# Nanobody substitutions against a PqqD family protein

The target was a PqqD family protein from Actinomycetes.

Target sequence: MTIEQAPVRTVYALEPDVRIRPLPEWAGALVYTPHSPDLHYLNTTAWTVLELCPGRTRDELAEAFVEFVGDTGVEPEQARELLADTVATLRKQHIIAETG

Starting nanobody, numbered sequentially along the chain: QVQLQESGGGLVQAGGSLRLSCAASGSISKFIAIGWYRQAPGKQRELVAHSYLRSYTDYADSVKGRFTISRDNAKNTVYLQMNSLKPEDTAVYYCNALRILGDDANVEYWGQGTQVTVSS

This is the structural model for those sequences.
């Protein structure tokens, strides 16, 4: 029988020492990941997800992203699929992680 | 279509202050970037300040410490507080906003501009 503990909030955060340079003229951002050394260009979608995700849980991020694009003609299911793919890429690139 | 309307420009003496406002016809919380550019006659338009979703900002080096961008999401308005104005700050100031349309598409909105003139 497991004793219930107080819930721990698992939220997205930037990986340590990640550096972000927005390039609004190109509708994107450059991101440097010094501990997995690489320079990444983020398109508008990836940049948007990066801006929305810190401090949010998986469900909070999904709700925020669906709302953020919802009045542009993107259906909620399409937005969730785009978000999931984008989060997977950002995690693979060592730009974001979940912490708790 | 979102409309952006600037106000607050005018003539001011060097060392003075002005506050520019940019009123949006829609929610500014939907912009990944919103802020200000300026263009002096015969010069390229240059970034002055942008506010991003995570509340951090980007400023041109020439205005750091003198200008402050801020948002009021409830009023759908972005402000540029300009202190310690110099004649070199004379320009038309434009509000600018960037919005994602999904699927890697985006749209950029511009206001019509407001003139700021700083006399010596």
């Amino acid at each position: 029988m497991t004793i219930e503990q107080a819930p721990v909030r698992t939220v997205y955060a930037l990986e340590p020492d990640v550096r972000i340079r927005p390039l609004p003229e190109w509708a994107g951002a450059l991101v440097y990941t010094p501990h997995s050394p690489d320079l990444h260009y983020l398109n508008t979608t990836a940049w948007t997800v990066l801006e929305l995700c810190p401090g949010r849980t998986r469900d909070e991020l999904a709700e925020a992203f669906v709302e953020f694009v919802g009045d542009t003609g993107v259906e909620p299911e399409q937005a969730r699929e785009l978000l999931a793919d984008t989060v997977a890429t950002l995690r693979k690139q060592h730009i974001i992680a979940e912490t708790g | 279509q979102v409309q952006l309307q600037e106000s607050g420009g005018g003539l001011v003496q060097a060392g003075g202050s002005l506050r520019l406002s940019c009123a949006a016809s829609g929610s500014i919380s939907k912009f990944i970037a919103i802020g200000w550019y300026r263009q002096a006659p015969g010069k390229q338009r240059e970034l002055v300040a942008h506010s991003y979703l995570r509340s951090y900002t980007d400023y041109a080096d020439s205005v750091k410490g003198r200008f402050t961008i801020s948002r009021d999401n409830a009023k759908n308005t972005v402000y540029l507080q300009m202190n310690s104005l110099k004649p070199e700050d004379t320009a038309v100031y434009y509000c600018n906003a960037l919005r994602i349309l999904g699927d890697d598409a985006n749209v950029e909105y511009w206001g019509q501009g407001t003139q700021v003139t700083v006399s010596s």

All structures and binding outcomes described here were computed, and none was measured.

## Leu98Ser

Per the model, Leu98Ser probably impaired recognition of the target severely. Leu98, in the binder's CDR3, had rested against the target's Ala27 and Trp47. With serine, the binder could not be placed reliably, suggesting that a small polar side chain could not cover this nonpolar patch.

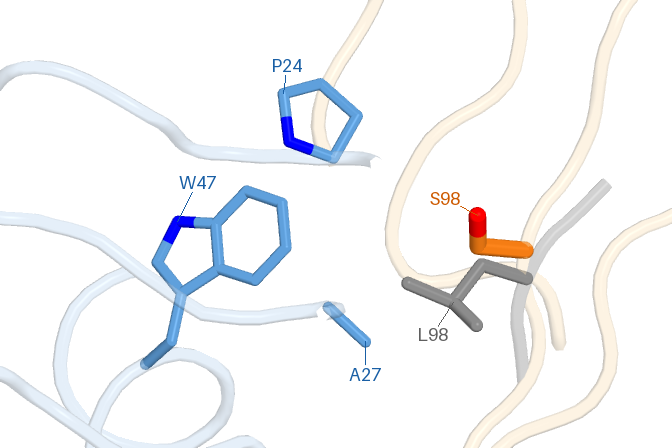
Leu98Ser near Pro24, Ala27 and Trp47, with the old side chain gray, the new one orange and target residues blue. These views use one predicted model apiece and draw its polar contacts as dashes; only those that persist from model to model count as bonds in the text.

## Tyr56Phe, Arg99Ile and Asp104Asn

As for Tyr56Phe, Arg99Ile and Asp104Asn together, the binder ended up with far worse predicted binding. Tyr56 in CDR2 had hydrogen-bonded to the target's Glu51, while in CDR3, Arg99 had formed a salt bridge with Asp71 and Asp104 had hydrogen-bonded to Asn43 and Thr45. The candidate's position was too uncertain to read contacts from, and no single substitution could be blamed.

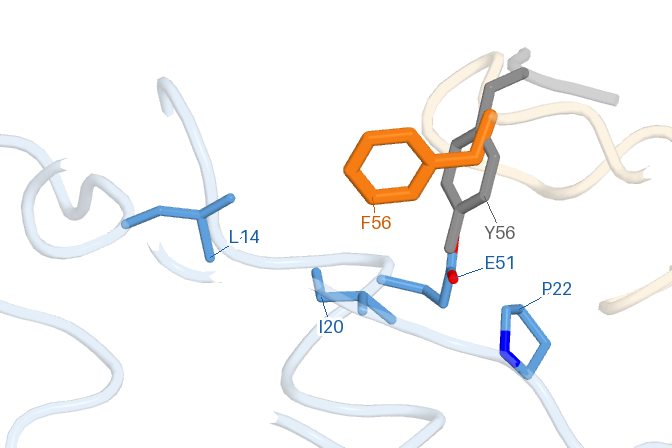
Tyr56Phe near the target's Ile20, Pro22 and Glu51.

## Leu98Ile

Versus the best design so far, Leu98Ile was predicted to bind worse. Isoleucine kept the target's Ala27 and reached Pro24 but lost Trp47. Since both side chains are hydrophobic, shape probably mattered too.

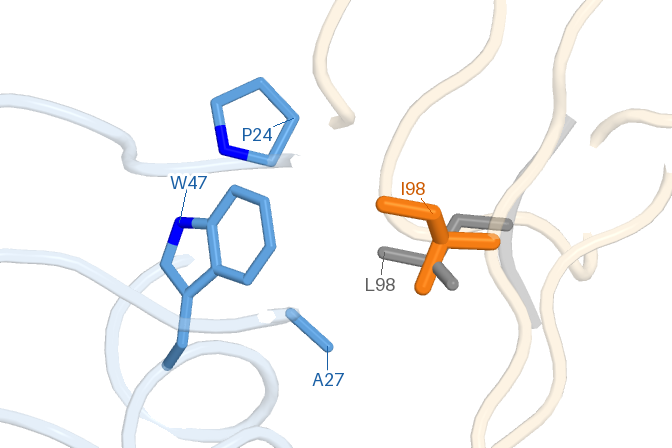
Leu98Ile near the target's Pro24, Ala27 and Trp47.

## Ile32Leu

Binding was modelled for Ile32Leu, which neither helped nor hurt appreciably. Both side chains lay against Trp47, Thr48 and Glu51 on a target helix, so this CDR1 position seemed to accept either shape. The binder's Asn106 also reached the target's Ala27, but the substitution was not kept.

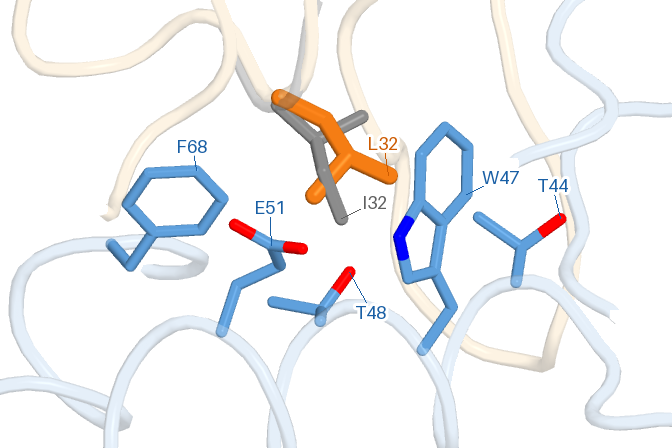
Ile32Leu near the target's Trp47, Thr48 and Glu51.

## Ile32Gln

Ile32Gln was expected to weaken the complex greatly. Glutamine retained the target's Trp47 but lost Thr48 and Glu51. The binder's Asn106 gained Ala27, yet hydrogen bonds from Asn106 to Thr44 and from the Asp104 backbone to Thr45 disappeared. A polar amide probably fitted the helix less well than a hydrocarbon.

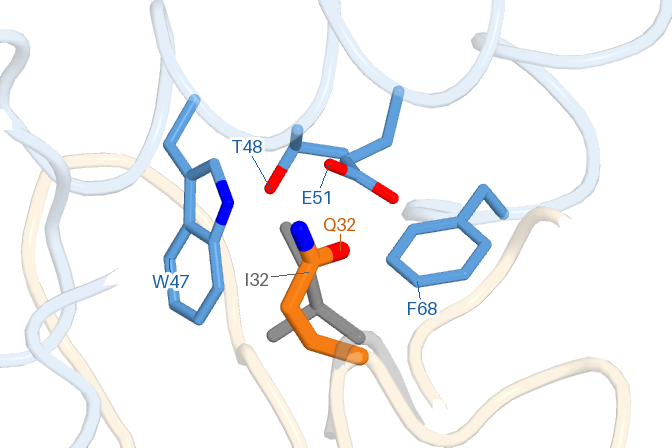
Ile32Gln near the target's Trp47, Thr48 and Glu51.

## Ala33Val, Asn106Tyr and Glu108Phe

Per the model, Ala33Val, Asn106Tyr and Glu108Phe together probably enhanced recognition, and all were carried forward. In CDR1, Val33 settled against the target's Trp47, which alanine had only grazed. In CDR3, Tyr106 traded a hydrogen bond to Thr44 for packing against Thr44 and Ala27, and Phe108 reached Pro24 and Glu25 where glutamate had made no lasting contact. Burying more surface may have helped, though the individual contributions were not separated.

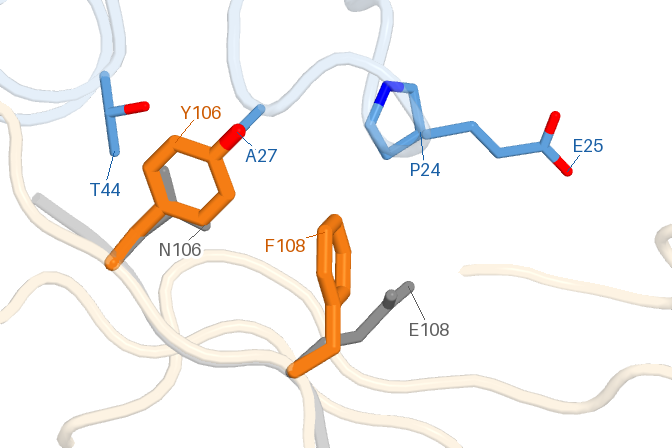
Asn106Tyr and Glu108Phe near the target's Pro24, Glu25, Ala27 and Thr44.

## Tyr56Glu and Tyr106Lys

As for Tyr56Glu with Tyr106Lys, predicted binding ended up far worse. Tyr56 had touched the target's Pro22 and hydrogen-bonded to Glu51, whereas Glu56 held nothing consistently, perhaps repelled by Glu51. Lys106 kept Ala27 but lost Thr44. A new hydrogen bond from the binder's Asp104 to the Thr45 backbone did not make up for replacing the rings.

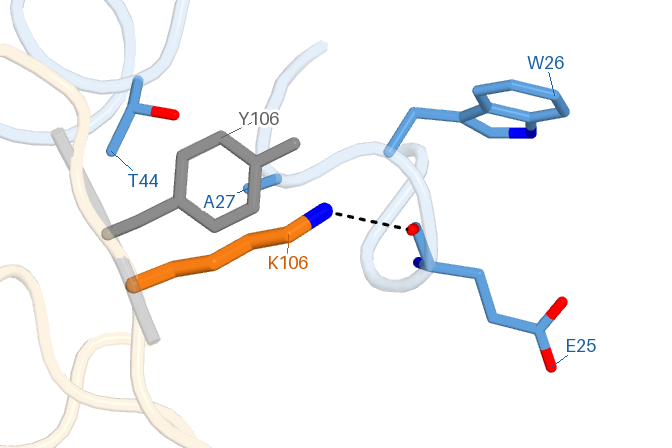
Tyr106Lys near the target's Glu25, Ala27 and Thr44.

## Ile32His

Versus the best design so far, Ile32His bound far worse in the model. Histidine kept the target's Trp47, Thr48 and Glu51 and even added a hydrogen bond to Thr48. However, the binder's Arg54 lost Pro54 and its backbone hydrogen bond to Glu51. The polar ring may have disturbed how the neighbouring CDR2 sat.

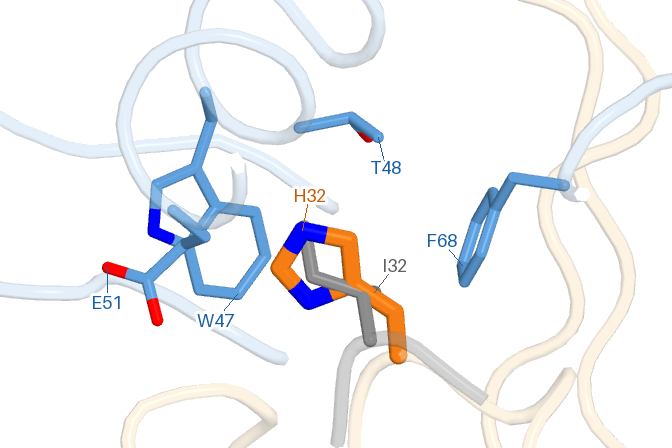
Ile32His near the target's Trp47, Thr48 and Glu51.

## Leu98Gln and Leu101His

Binding was modelled for Leu98Gln with Leu101His, which hurt it. Gln98 touched the target's Pro24 instead of Ala27 and Trp47. His101, also in CDR3, stayed against Thr72 but lost the backbone hydrogen bond to it. The binder's Tyr52 lost Pro24, and Asp104 lost its backbone bond to Thr45. Either polar replacement could have unsettled the loop.

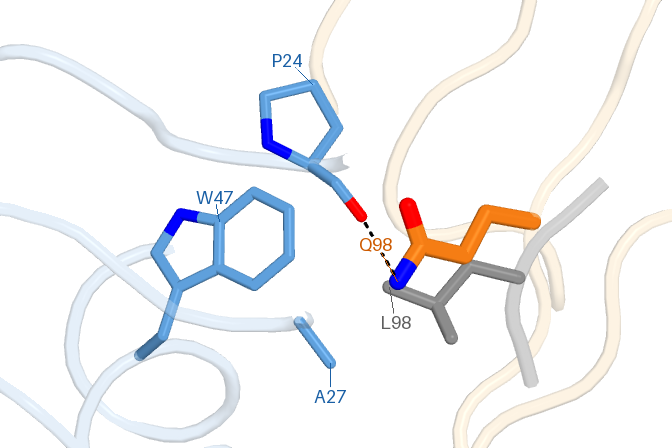
Leu98Gln near the target's Pro24, Ala27 and Trp47.

## Arg54Lys and Tyr56Phe

Arg54Lys with Tyr56Phe was expected to weaken the complex. Arg54 in CDR2 had touched the target's Pro54 and held Glu51 through a salt bridge and a backbone hydrogen bond. Lysine lost these and sat near the target's Arg56, another positive charge. Phe56, lacking the hydroxyl, lost its hold on Glu51 and Pro22. Retaining charge and aromaticity was apparently not enough.

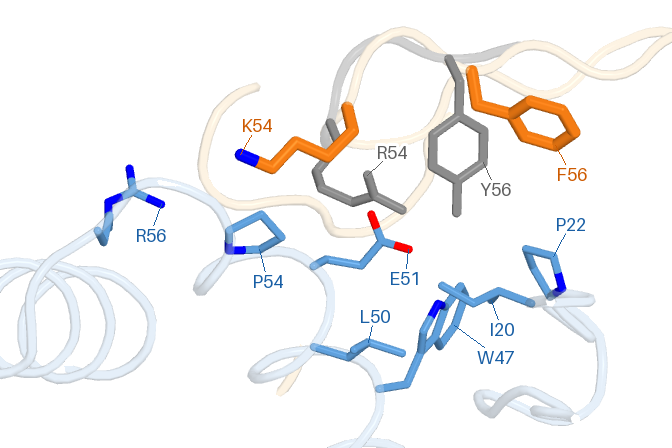
Arg54Lys and Tyr56Phe near the target's Pro22, Glu51, Pro54 and Arg56.

## Tyr52Asp

Per the model, Tyr52Asp probably impaired recognition severely. Tyr52 in CDR2 had lain against the target's Pro22, Pro24 and Trp47, rings that suit an aromatic partner. Aspartate yielded no trustworthy binding arrangement, plausibly because it put a short, charged group on a nonpolar surface.

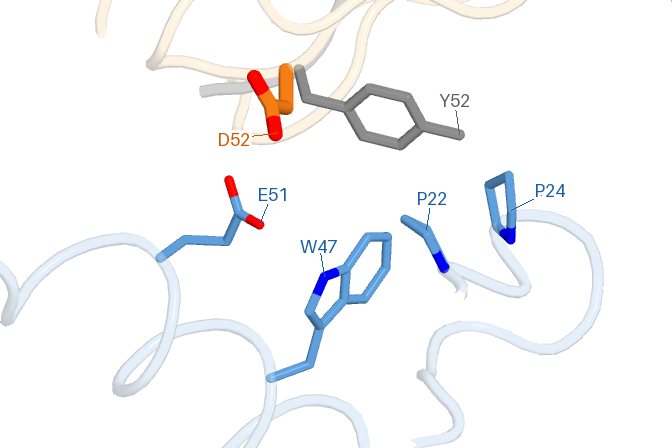
Tyr52Asp, laid onto the earlier design's pose, near the target's Pro22, Pro24 and Trp47.

## Arg54Glu

As for Arg54Glu, the binder ended up with worse predicted binding. Glutamate formed a salt bridge with the target's Arg56 but gave up arginine's contacts with Glu51 and Pro54. As with lysine, leaving Glu51 accompanied a decline, suggesting that it was the more useful partner.

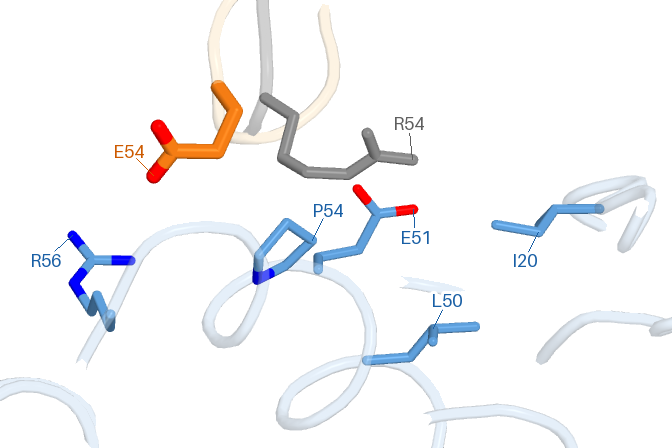
Arg54Glu near the target's Glu51, Pro54 and Arg56.

## Ile32Leu with Val33, Tyr106 and Phe108 in place

Versus the best design so far, Ile32Leu was predicted to bind better, and it was carried forward. Leucine met the same target residues as isoleucine, Trp47, Thr48 and Glu51, so the contacts did not explain the gain. Its earlier neutral result suggested that the effect depended on the surrounding binder residues.

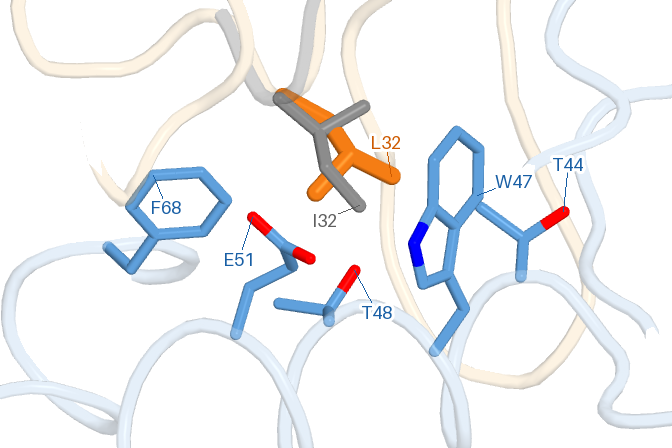
Ile32Leu near the target's Thr44, Trp47, Thr48 and Glu51.

## Leu98Phe, Ile100Phe and Tyr106Gly

Binding was modelled for Leu98Phe, Ile100Phe and Tyr106Gly, which together hurt it badly. Leu98 by now touched only the target's Ala27, and phenylalanine added Thr44 and Trp47. Phe100 in CDR3 added Phe65 and Val69 to isoleucine's Thr44, Thr45, Thr48 and Phe68. Gly106 lost Ala27 and Thr44, while the binder's Lys30, Arg54 and Asp103 lost packing against Glu67, Pro54 and Leu82, respectively. Crowding by the new rings or loss of the tyrosine could have been responsible.

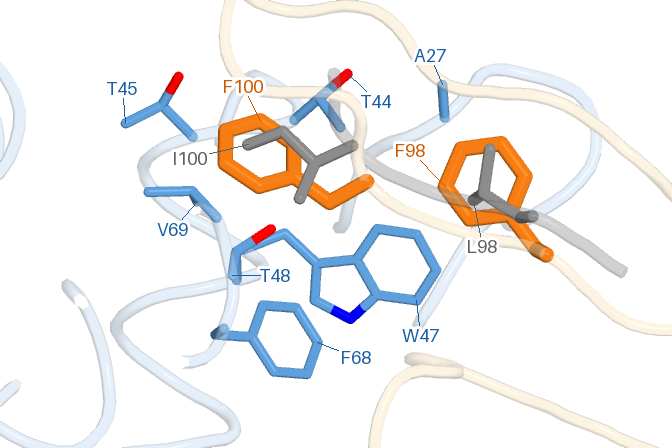
Ile100Phe and Leu98Phe near the target's Ala27, Thr44, Trp47, Thr48 and Phe68.

## Leu32Val, Leu53Phe and Leu98Met

Leu32Val, Leu53Phe and Leu98Met together were expected to weaken the complex greatly. Leu32 had covered the target's Trp47, Thr48 and Glu51, Leu53 in CDR2 had met Glu51, Leu52 and Phe68, and Leu98 had touched Ala27. The model could not settle on a complex. All the replacements were hydrophobic, pointing to a mismatch in size or shape at one or more positions.

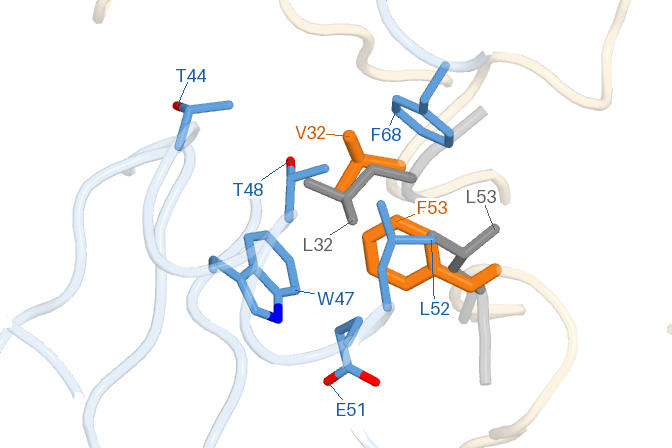
Leu53Phe and Leu32Val near the target's Trp47, Thr48, Glu51, Leu52 and Phe68.

## Asp103Asn

Per the model, Asp103Asn probably left recognition intact, and it was not kept. Asp103 in CDR3 had leaned on the target's Leu82, which asparagine only brushed, while the binder's Asp104 gained a hydrogen bond to Thr45. The charge at 103 seemed dispensable.

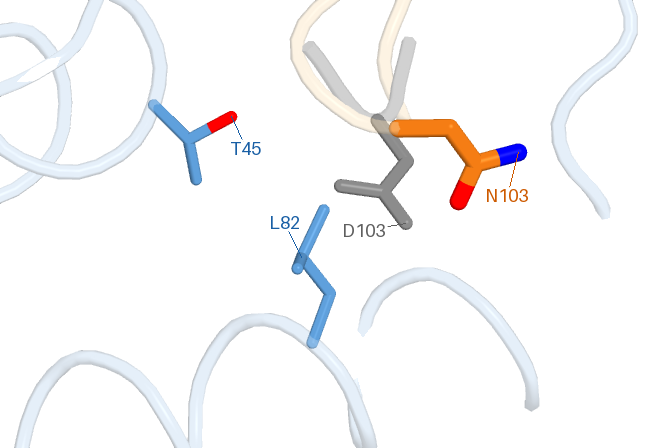
Asp103Asn near the target's Thr45 and Leu82.

## Tyr52Arg, Leu98Phe and Asp103Val

As for Tyr52Arg, Leu98Phe and Asp103Val together, predicted binding ended up far worse. Arg52 left the target's Pro22, Pro24 and Trp47 for a salt bridge with Glu51. The binder's Arg54 lost its backbone bond to Glu51, bonded to the Pro54 backbone and approached the target's positively charged Arg56. Phe98 added Pro24, Thr44 and Trp47, while Val103 only skimmed Val74 and Leu82. Losing the Tyr52 ring was a plausible cause, but it was not isolated here.

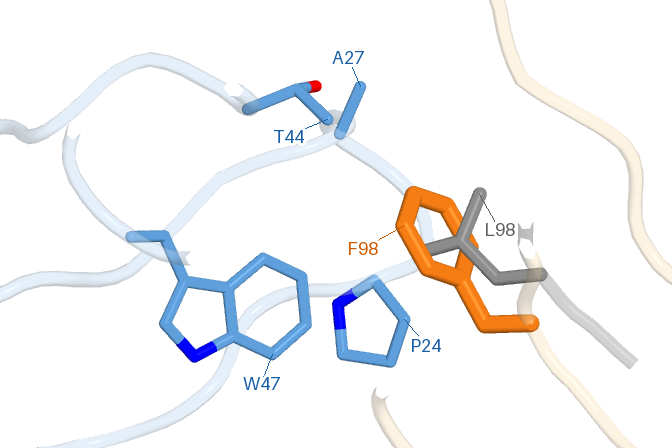
Leu98Phe near the target's Pro24, Ala27, Thr44 and Trp47.

## Ile100Leu and Asp104Asn

Versus the best design so far, Ile100Leu with Asp104Asn was predicted to bind better, and both were kept. Leu100 retained the target's Thr44, Thr45 and Thr48 and exchanged Phe68 for Phe65 and Val69. Asn104 kept the hydrogen bond to Asn43 but lost the backbone bond to Thr45. A better fit between the target's helices or removal of a charge may have helped.

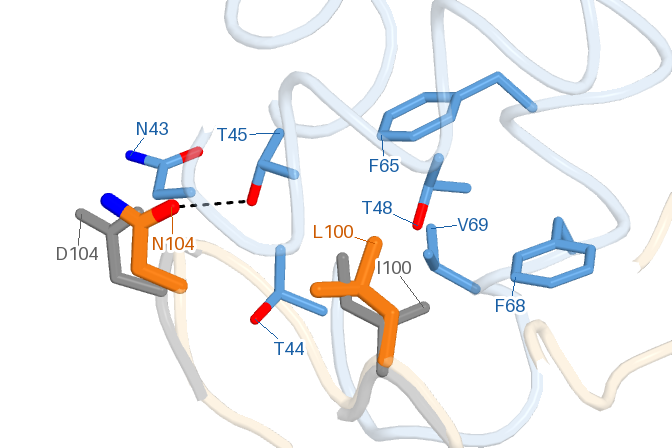
Ile100Leu and Asp104Asn near the target's Asn43, Thr45, Thr48, Phe65 and Val69.

## Final design

The best design overall carried Ile32Leu, Ala33Val, Ile100Leu, Asp104Asn, Asn106Tyr and Glu108Phe. It was predicted to bind far better than the starting nanobody, with a confidently modelled interface.

Final sequence: QVQLQESGGGLVQAGGSLRLSCAASGSISKFLVIGWYRQAPGKQRELVAHSYLRSYTDYADSVKGRFTISRDNAKNTVYLQMNSLKPEDTAVYYCNALRLLGDNAYVFYWGQGTQVTVSS

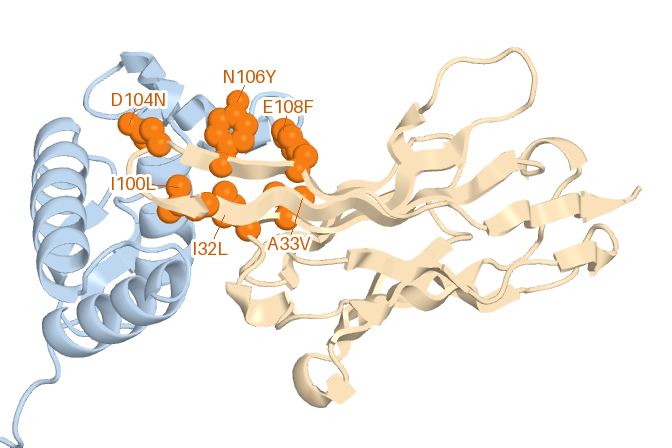
The final complex, with the target pale blue, the binder pale orange and side chains that differ from the start as orange spheres.

## What this target wants from a binder

The predictions favored well-fitted nonpolar side chains against the target's Trp47 helix and the nearby Pro22, Pro24 and Ala27. On the binder, that meant leucine at 32 and 98 and an aromatic ring at 52. Leu53 and Leu100 extended this packing toward the target's Phe68 and Phe65, respectively. Val33, Tyr106 and Phe108 were favored as a group, as were Leu100 and Asn104.

Among polar contacts, the predictions favored keeping the binder's Arg54 and Tyr56 on the target's Glu51. The final model also paired the binder's Lys30 and Arg99 with Asp71, the Leu101 backbone with Thr72, and Asn104 with Asn43, though their individual worth was not established.

The predictions disfavored polar side chains at binder positions 32 and 98, charged ones at 52, and charge reversal at 54. Phenylalanine at 98 appeared only in candidates predicted to be far worse, always alongside other substitutions. A new hydrogen bond or salt bridge did not improve predicted binding when it came at the cost of the existing hold on Glu51.